# Mutating a minibinder against a bacterial ABC transporter family protein

Target, a bacterial ABC transporter family protein: MTTAPTPAVAPRPVVEIARLSKTFGTGATKVPALIDIDLTIGTGEVVGLIGPSGSGKSTLLNCIGCITEPDSGAIRLDGRAIFDGKWLIGDLRRLRLETIGFIFQFHNLLPFLSAWENVAIVRTLMGESPERAKARAMELLGYLQVDHRADALPSKLSGGEAQRVAIARALANEPRIILADEPTAALDSERAAIVIDLMKQVAIERNAAVIVVTHDEKIFSRLDRMVHLRDGRIVEVVSSRA

Starting minibinder: DQFDLVFKNAPVISKFFPFYFGDGDSDDSAPLKISFTDEDGDRFLLVVRQDKKDKNILHMRLRDEKTGETYTGSYKEQ

All structures and binding changes here came from a computational model assessing predicted interfaces, not from measurement.

## Design 1: K15Y and E39P

Together, K15Y and E39P were predicted to severely compromise affinity relative to the starting binder, the initial reference. K15, on the binder's first helix, had packed against target N108, and loop residue E39 against target L153. The mutant had no reliable pose, so its contacts could not be read. A bulky ring or a proline-constrained loop could each have been responsible, and neither mutation was kept.

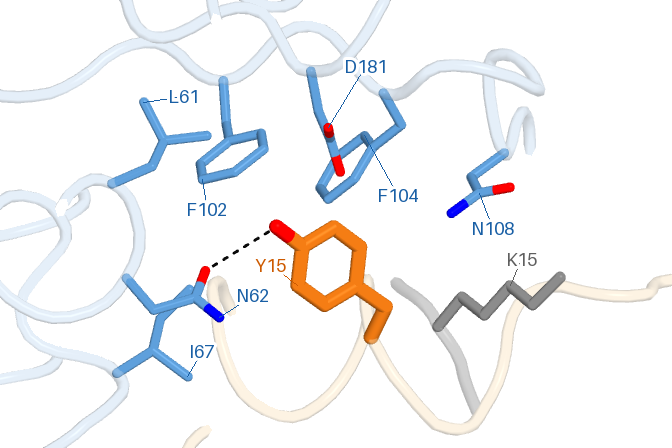
K15Y near target F102, F104 and N108, with the old side chain gray, the new one orange and target residues blue. Throughout, dashed lines are the polar contacts of just the one model drawn; the description keeps to bonds found in a majority of the models.

## Design 2: G22N

Predicted affinity after G22N stood above that of the reference. In the loop following the first helix, glycine had only grazed target R96, whereas the backbone of asparagine hydrogen-bonded to it. Replacing a flexible glycine may have steadied the loop in a shape suited to that bond. This design became the reference.

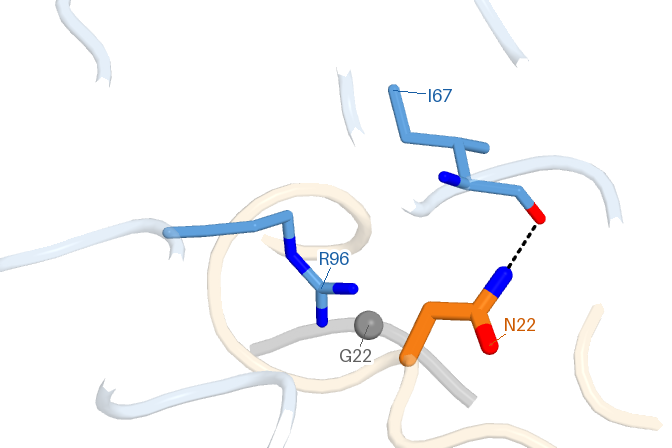
G22N with target I67 and R96.

## Design 3: V6E

The expectation for V6E was much weaker binding. Position 6, early in the first helix, packed against target F112 as either valine or glutamate. However, binder L5 lost its hold on target P111 and F112, and binder F36 lost target L113. A carboxylate is costly to shield from water, and placing one here probably disturbed the surrounding hydrophobic cluster. V6 was retained.

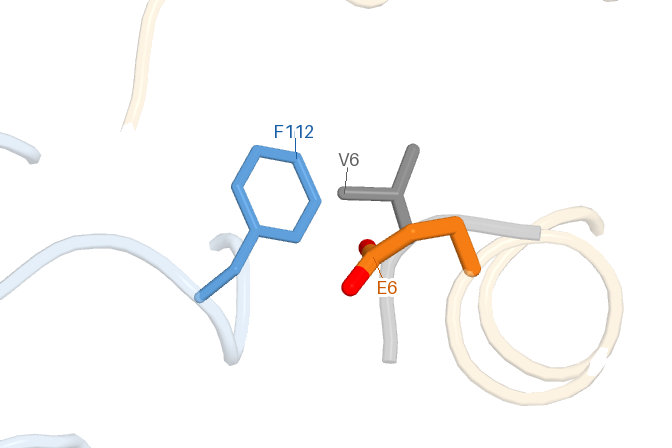
V6E beside target F112.

## Design 4: P18N

The model indicated that P18N greatly strengthened the interface. Both residues at this first-helix position only brushed target R96, and the new contacts appeared nearby: binder V12 reached target L110, binder K15 reached target F104, and binder F16 reached target L125. Proline lacks a backbone amide hydrogen and can distort a helix, so its removal may have let this one settle more closely against the target. The reference now carried G22N and P18N.

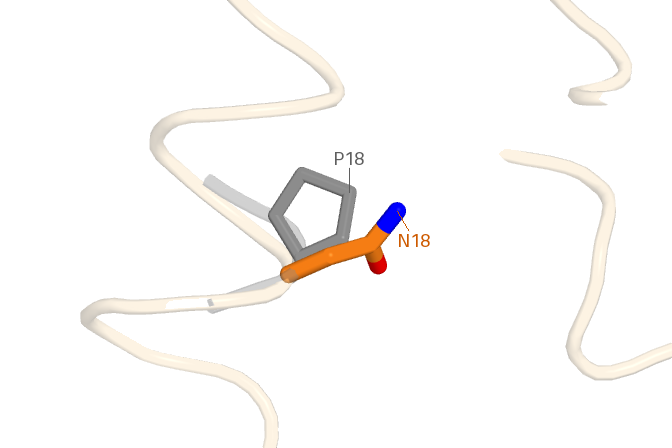
P18N, with no target residue close enough to be drawn.

## Design 5: L46E

With L46E applied, predicted binding went down sharply. Leucine, on the binder's second strand, had packed against target F112, while glutamate made no lasting target contact. The pose shifted: binder L45 met F112 and binder I13 met target L110, but binder L5 and N9 came off target P111, and L5 also left F112. As at position 6, a charge seemed poorly suited to the nonpolar surroundings of F112. The mutation was dropped.

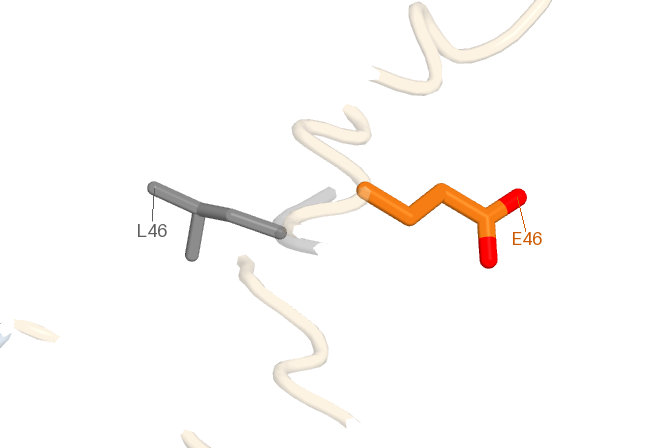
L46E with the old binder laid onto the new pose and no target residue near enough to draw.

## Design 6: V12T

The V12T mutation was predicted to largely spare affinity. On the first helix, valine had packed against target N108 and L110, and threonine kept only N108. The two side chains are similar in size and branching, which may explain why the added hydroxyl was tolerated. The reference kept V12.

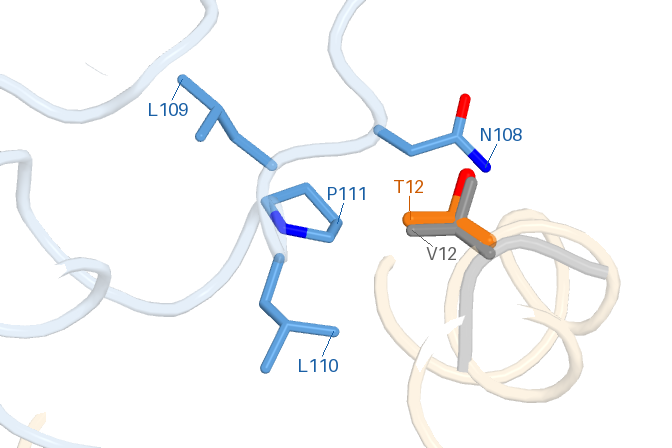
V12T beside target N108, L109, L110 and P111.

## Design 7: N9I and F19Y

Computed affinity after N9I and F19Y, both in the first helix, fell below that of the reference. Isoleucine kept the contact that N9 had made with target P111 and added target F112. F19 had packed against target I67, R96, I100 and F102. Tyrosine kept I67, F102 and the backbone hydrogen bond to R96, but traded packing on R96 and I100 for target F104 and a hydrogen bond to target N62.

Binder V12 and Y20 also gained hydrogen bonds, while binder L5 and V6 lost F112. The new polar contacts may not have repaid the lost packing, though the mutations could not be judged separately. Both were discarded.

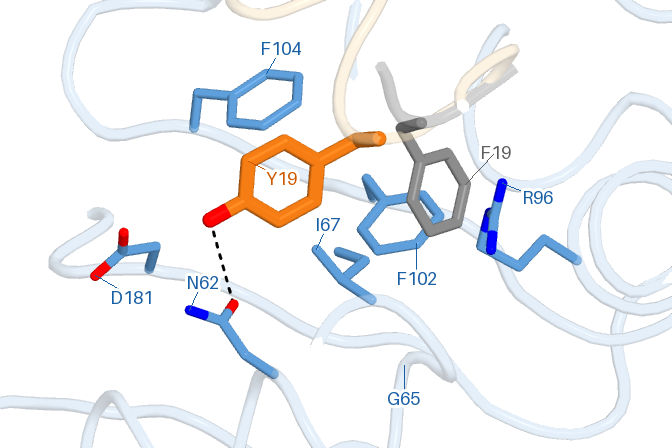
F19Y among target N62, I67, R96, F102 and F104.

## Design 8: Y20Q and D23R

Y20Q with D23R was expected to leave binding about unchanged. Near the end of the first helix, tyrosine had packed against target L97 and V122, which glutamine only skimmed. In the loop, aspartate had lightly touched target R93 and R96, whereas arginine packed against R93 and hydrogen-bonded to the backbone of target G90. Binder F19 gained target F104 but lost R96 and target I100. Gains and losses may have cancelled, and the reference stayed as it was.

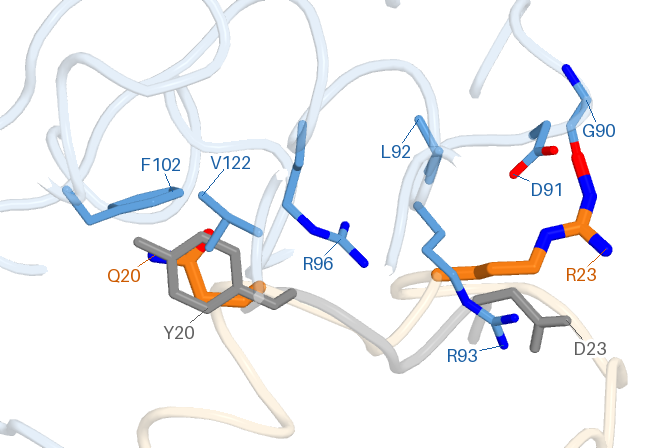
Y20Q and D23R with target G90, R93, R96, F102 and V122.

## Design 9: V12M

According to the model, V12M weakened the interface. Methionine still packed against target N108 and added a backbone hydrogen bond to it, but lost target L110. Threonine had lost L110 without a clear penalty, so the longer side chain's fit was the likelier problem. V12 remained.

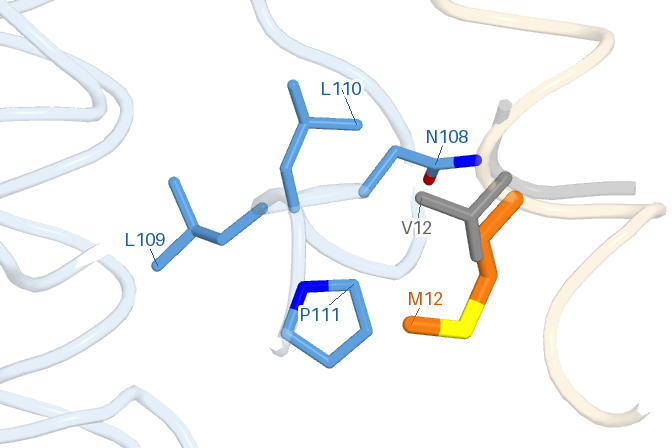
V12M next to target N108 through P111.

## Design 10: N22S

On applying N22S, predicted binding stayed essentially flat. Serine preserved the loop's backbone hydrogen bond to target R96, and binder V12 gained one to target N108. Since asparagine and serine both served, the earlier benefit at position 22 probably came from backbone shape more than from a particular side chain. N22 was kept.

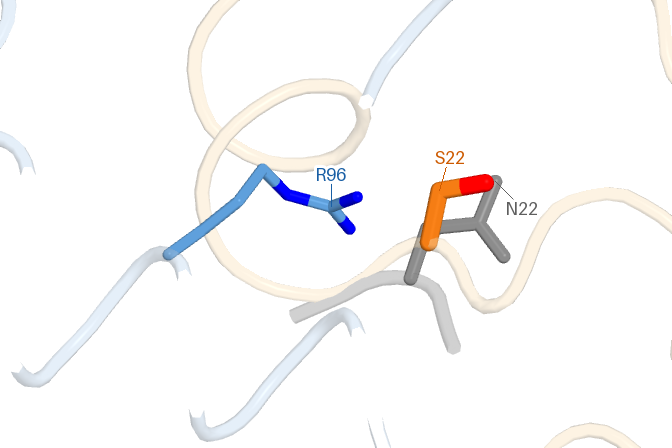
N22S beside target R96.

## Design 11: F21M and A30P

The F21M and A30P mutations together boosted predicted affinity. At the end of the first helix, phenylalanine had packed against target R93 and L125, and methionine kept only L125. Loop residue A30 had made no stable contact, but proline packed against R93. The backbone of binder Y20 also hydrogen-bonded to R93, and that of binder V12 to target N108.

These gains came even as binder F19 lost target I67 and binder D23 approached the like-charged target D91. A rearrangement around R93 was a plausible cause, though neither mutation was tested alone. Both joined the reference.

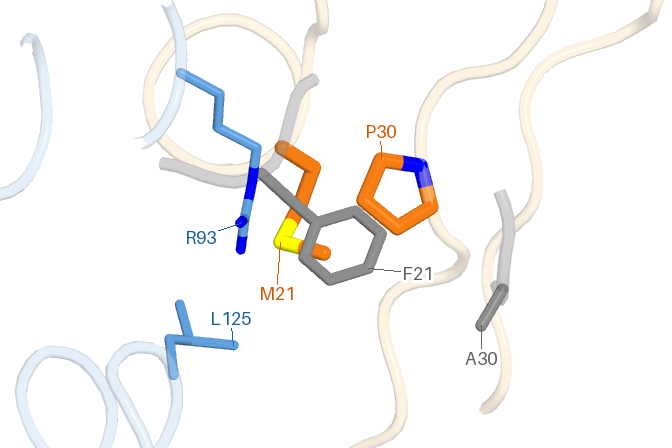
F21M and A30P with target R93 and L125.

## Design 12: F36K

Modelled affinity after F36K lay far below that of the reference. On the first strand, phenylalanine had packed against target F112 and L113. Lysine instead hydrogen-bonded to the backbone of F112 and formed a salt bridge with target E117. Binder I13, F19 and L32 gained packing, but binder L5 and N9 lost target P111, and L5 also lost F112. Even a paired charge apparently could not replace the aromatic ring on this hydrophobic patch. F36 stayed.

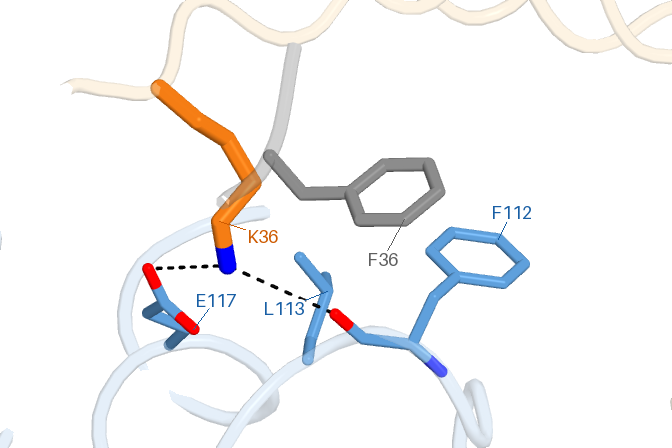
F36K with target F112, L113 and E117.

## Design 13: M21Q and P30K

The prediction was that M21Q and P30K made little difference to binding. Glutamine exchanged methionine's packing on target L125 for a hydrogen bond to target R93, while lysine lost proline's contact with R93. Binder F19 regained target I67. The result suggested that methionine and proline were not uniquely required, and that R93 could be engaged in more than one way. The pair was not adopted.

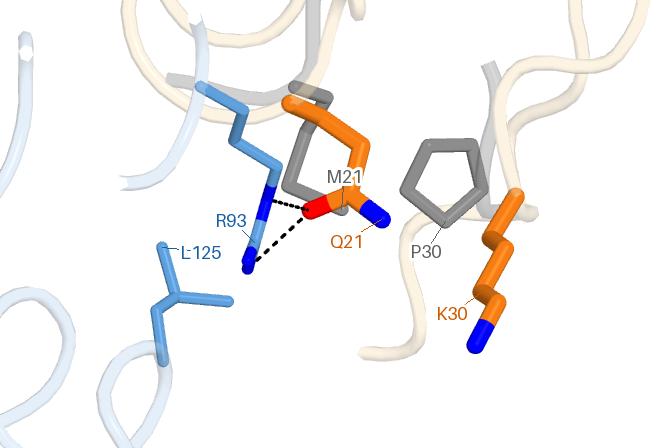
M21Q and P30K near target R93 and L125.

## Design 14: D25L

In the model, D25L left the interface about as strong as before. The loop aspartate had sat near the like-charged target E69. Leucine removed that pairing and packed against target W87, G90 and L92, while binder F19 again reached target I67. These favorable-looking contacts did not explain the flat result, and D25 was retained.

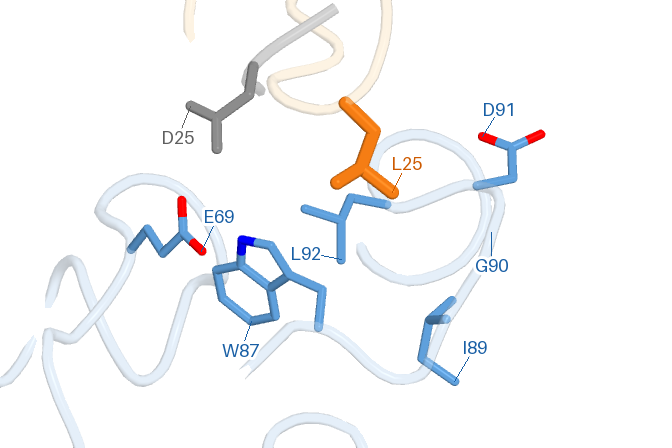
D25L among target E69, W87, G90 and L92.

## Design 15: E39M

With E39M in place, computed binding held roughly steady. The loop glutamate had packed against target L153 and formed a salt bridge with target K156, and methionine maintained neither. Salt bridges exposed to water often contribute little, which may have been the case here. The reference was unchanged.

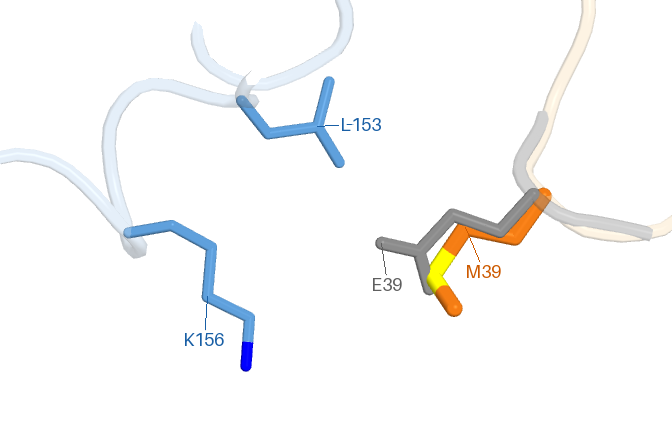
E39M with target L153 and K156.

## Design 16: V12L and F19E

The V12L and F19E mutations were predicted to compromise affinity. Leucine still packed against target N108 but lost the backbone hydrogen bond to it, along with the contact to target L110. Glutamate kept the backbone bond to target R96 and packing on target F102, but exchanged packing on R96 and target I100 for target F104. Binder F16 lost target R169, and binder Y20 lost its bond to target R93 while gaining F102. Extra bulk at 12 or a charge among aromatic rings could each have hurt. Neither mutation was carried forward.

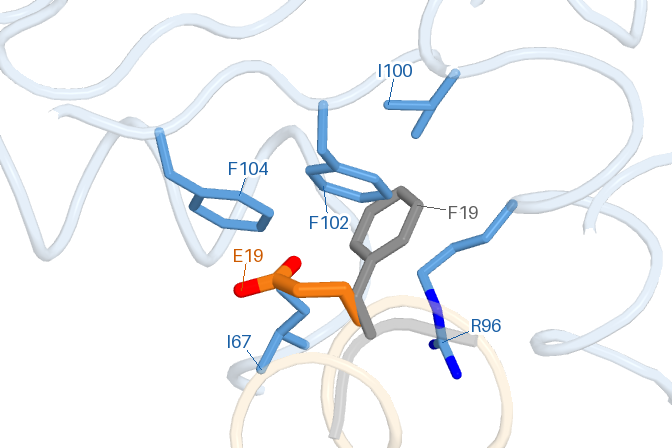
F19E with target I67, R96, I100, F102 and F104.

## Design 17: V12Y

Predicted affinity after V12Y stood below that of the reference. Tyrosine packed against target N108 but lost both the backbone hydrogen bond to it and the contact with target L110, although binder F19 regained target I67. Together with the methionine result, this suggested that position 12 suited a compact side chain. V12 was kept.

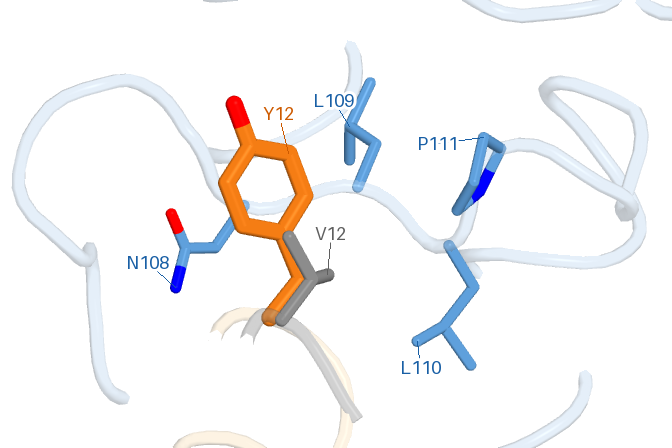
V12Y alongside target N108, L110 and P111.

## The best design

Design 11, carrying P18N, F21M, G22N and A30P, was the best overall. Its interface was modelled with confidence, and it was predicted to bind far better than the starting binder.

Its sequence: DQFDLVFKNAPVISKFFNFYMNDGDSDDSPPLKISFTDEDGDRFLLVVRQDKKDKNILHMRLRDEKTGETYTGSYKEQ

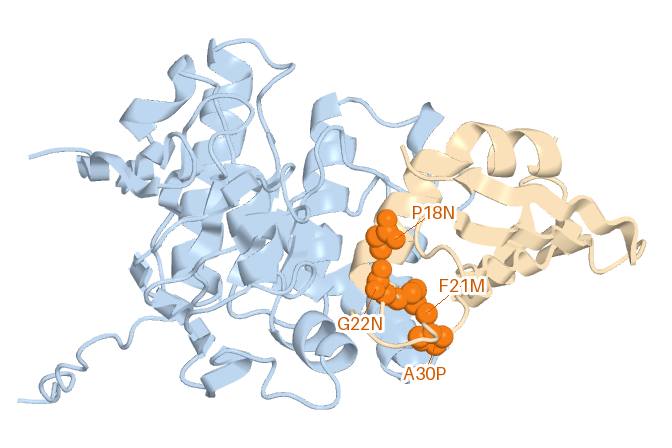
The final complex, with the target pale blue, the binder pale orange and side chains that differ from the start shown as orange spheres.

## What this target wants

The predictions favored hydrophobic cover over target P111, F112 and L113, supplied by binder L5, V6, I13, I34, F36 and L46. Charges at binder positions 6, 36 and 46 each brought a large predicted loss, even when a salt bridge formed.

Along the first helix, the model favored a small, branched residue at 12 facing target N108, with valine or threonine preferred over longer or bulkier side chains. Binder F16 spanned target L110, I121, L125 and R169, and binder F19 lay against target R96, I100 and F102. Phenylalanine remained the safest choice at 19, although its replacements were only tried alongside other mutations.

The predictions also favored asparagine over proline at 18, and asparagine or serine over glycine at 22, where the backbone bonded to target R96. Near target R93, either M21 with P30 or Q21 with K30 served. Optimizing charge pairs at binder positions 25 and 39 looked less useful than seating the helix well and keeping the cluster around target F112 nonpolar.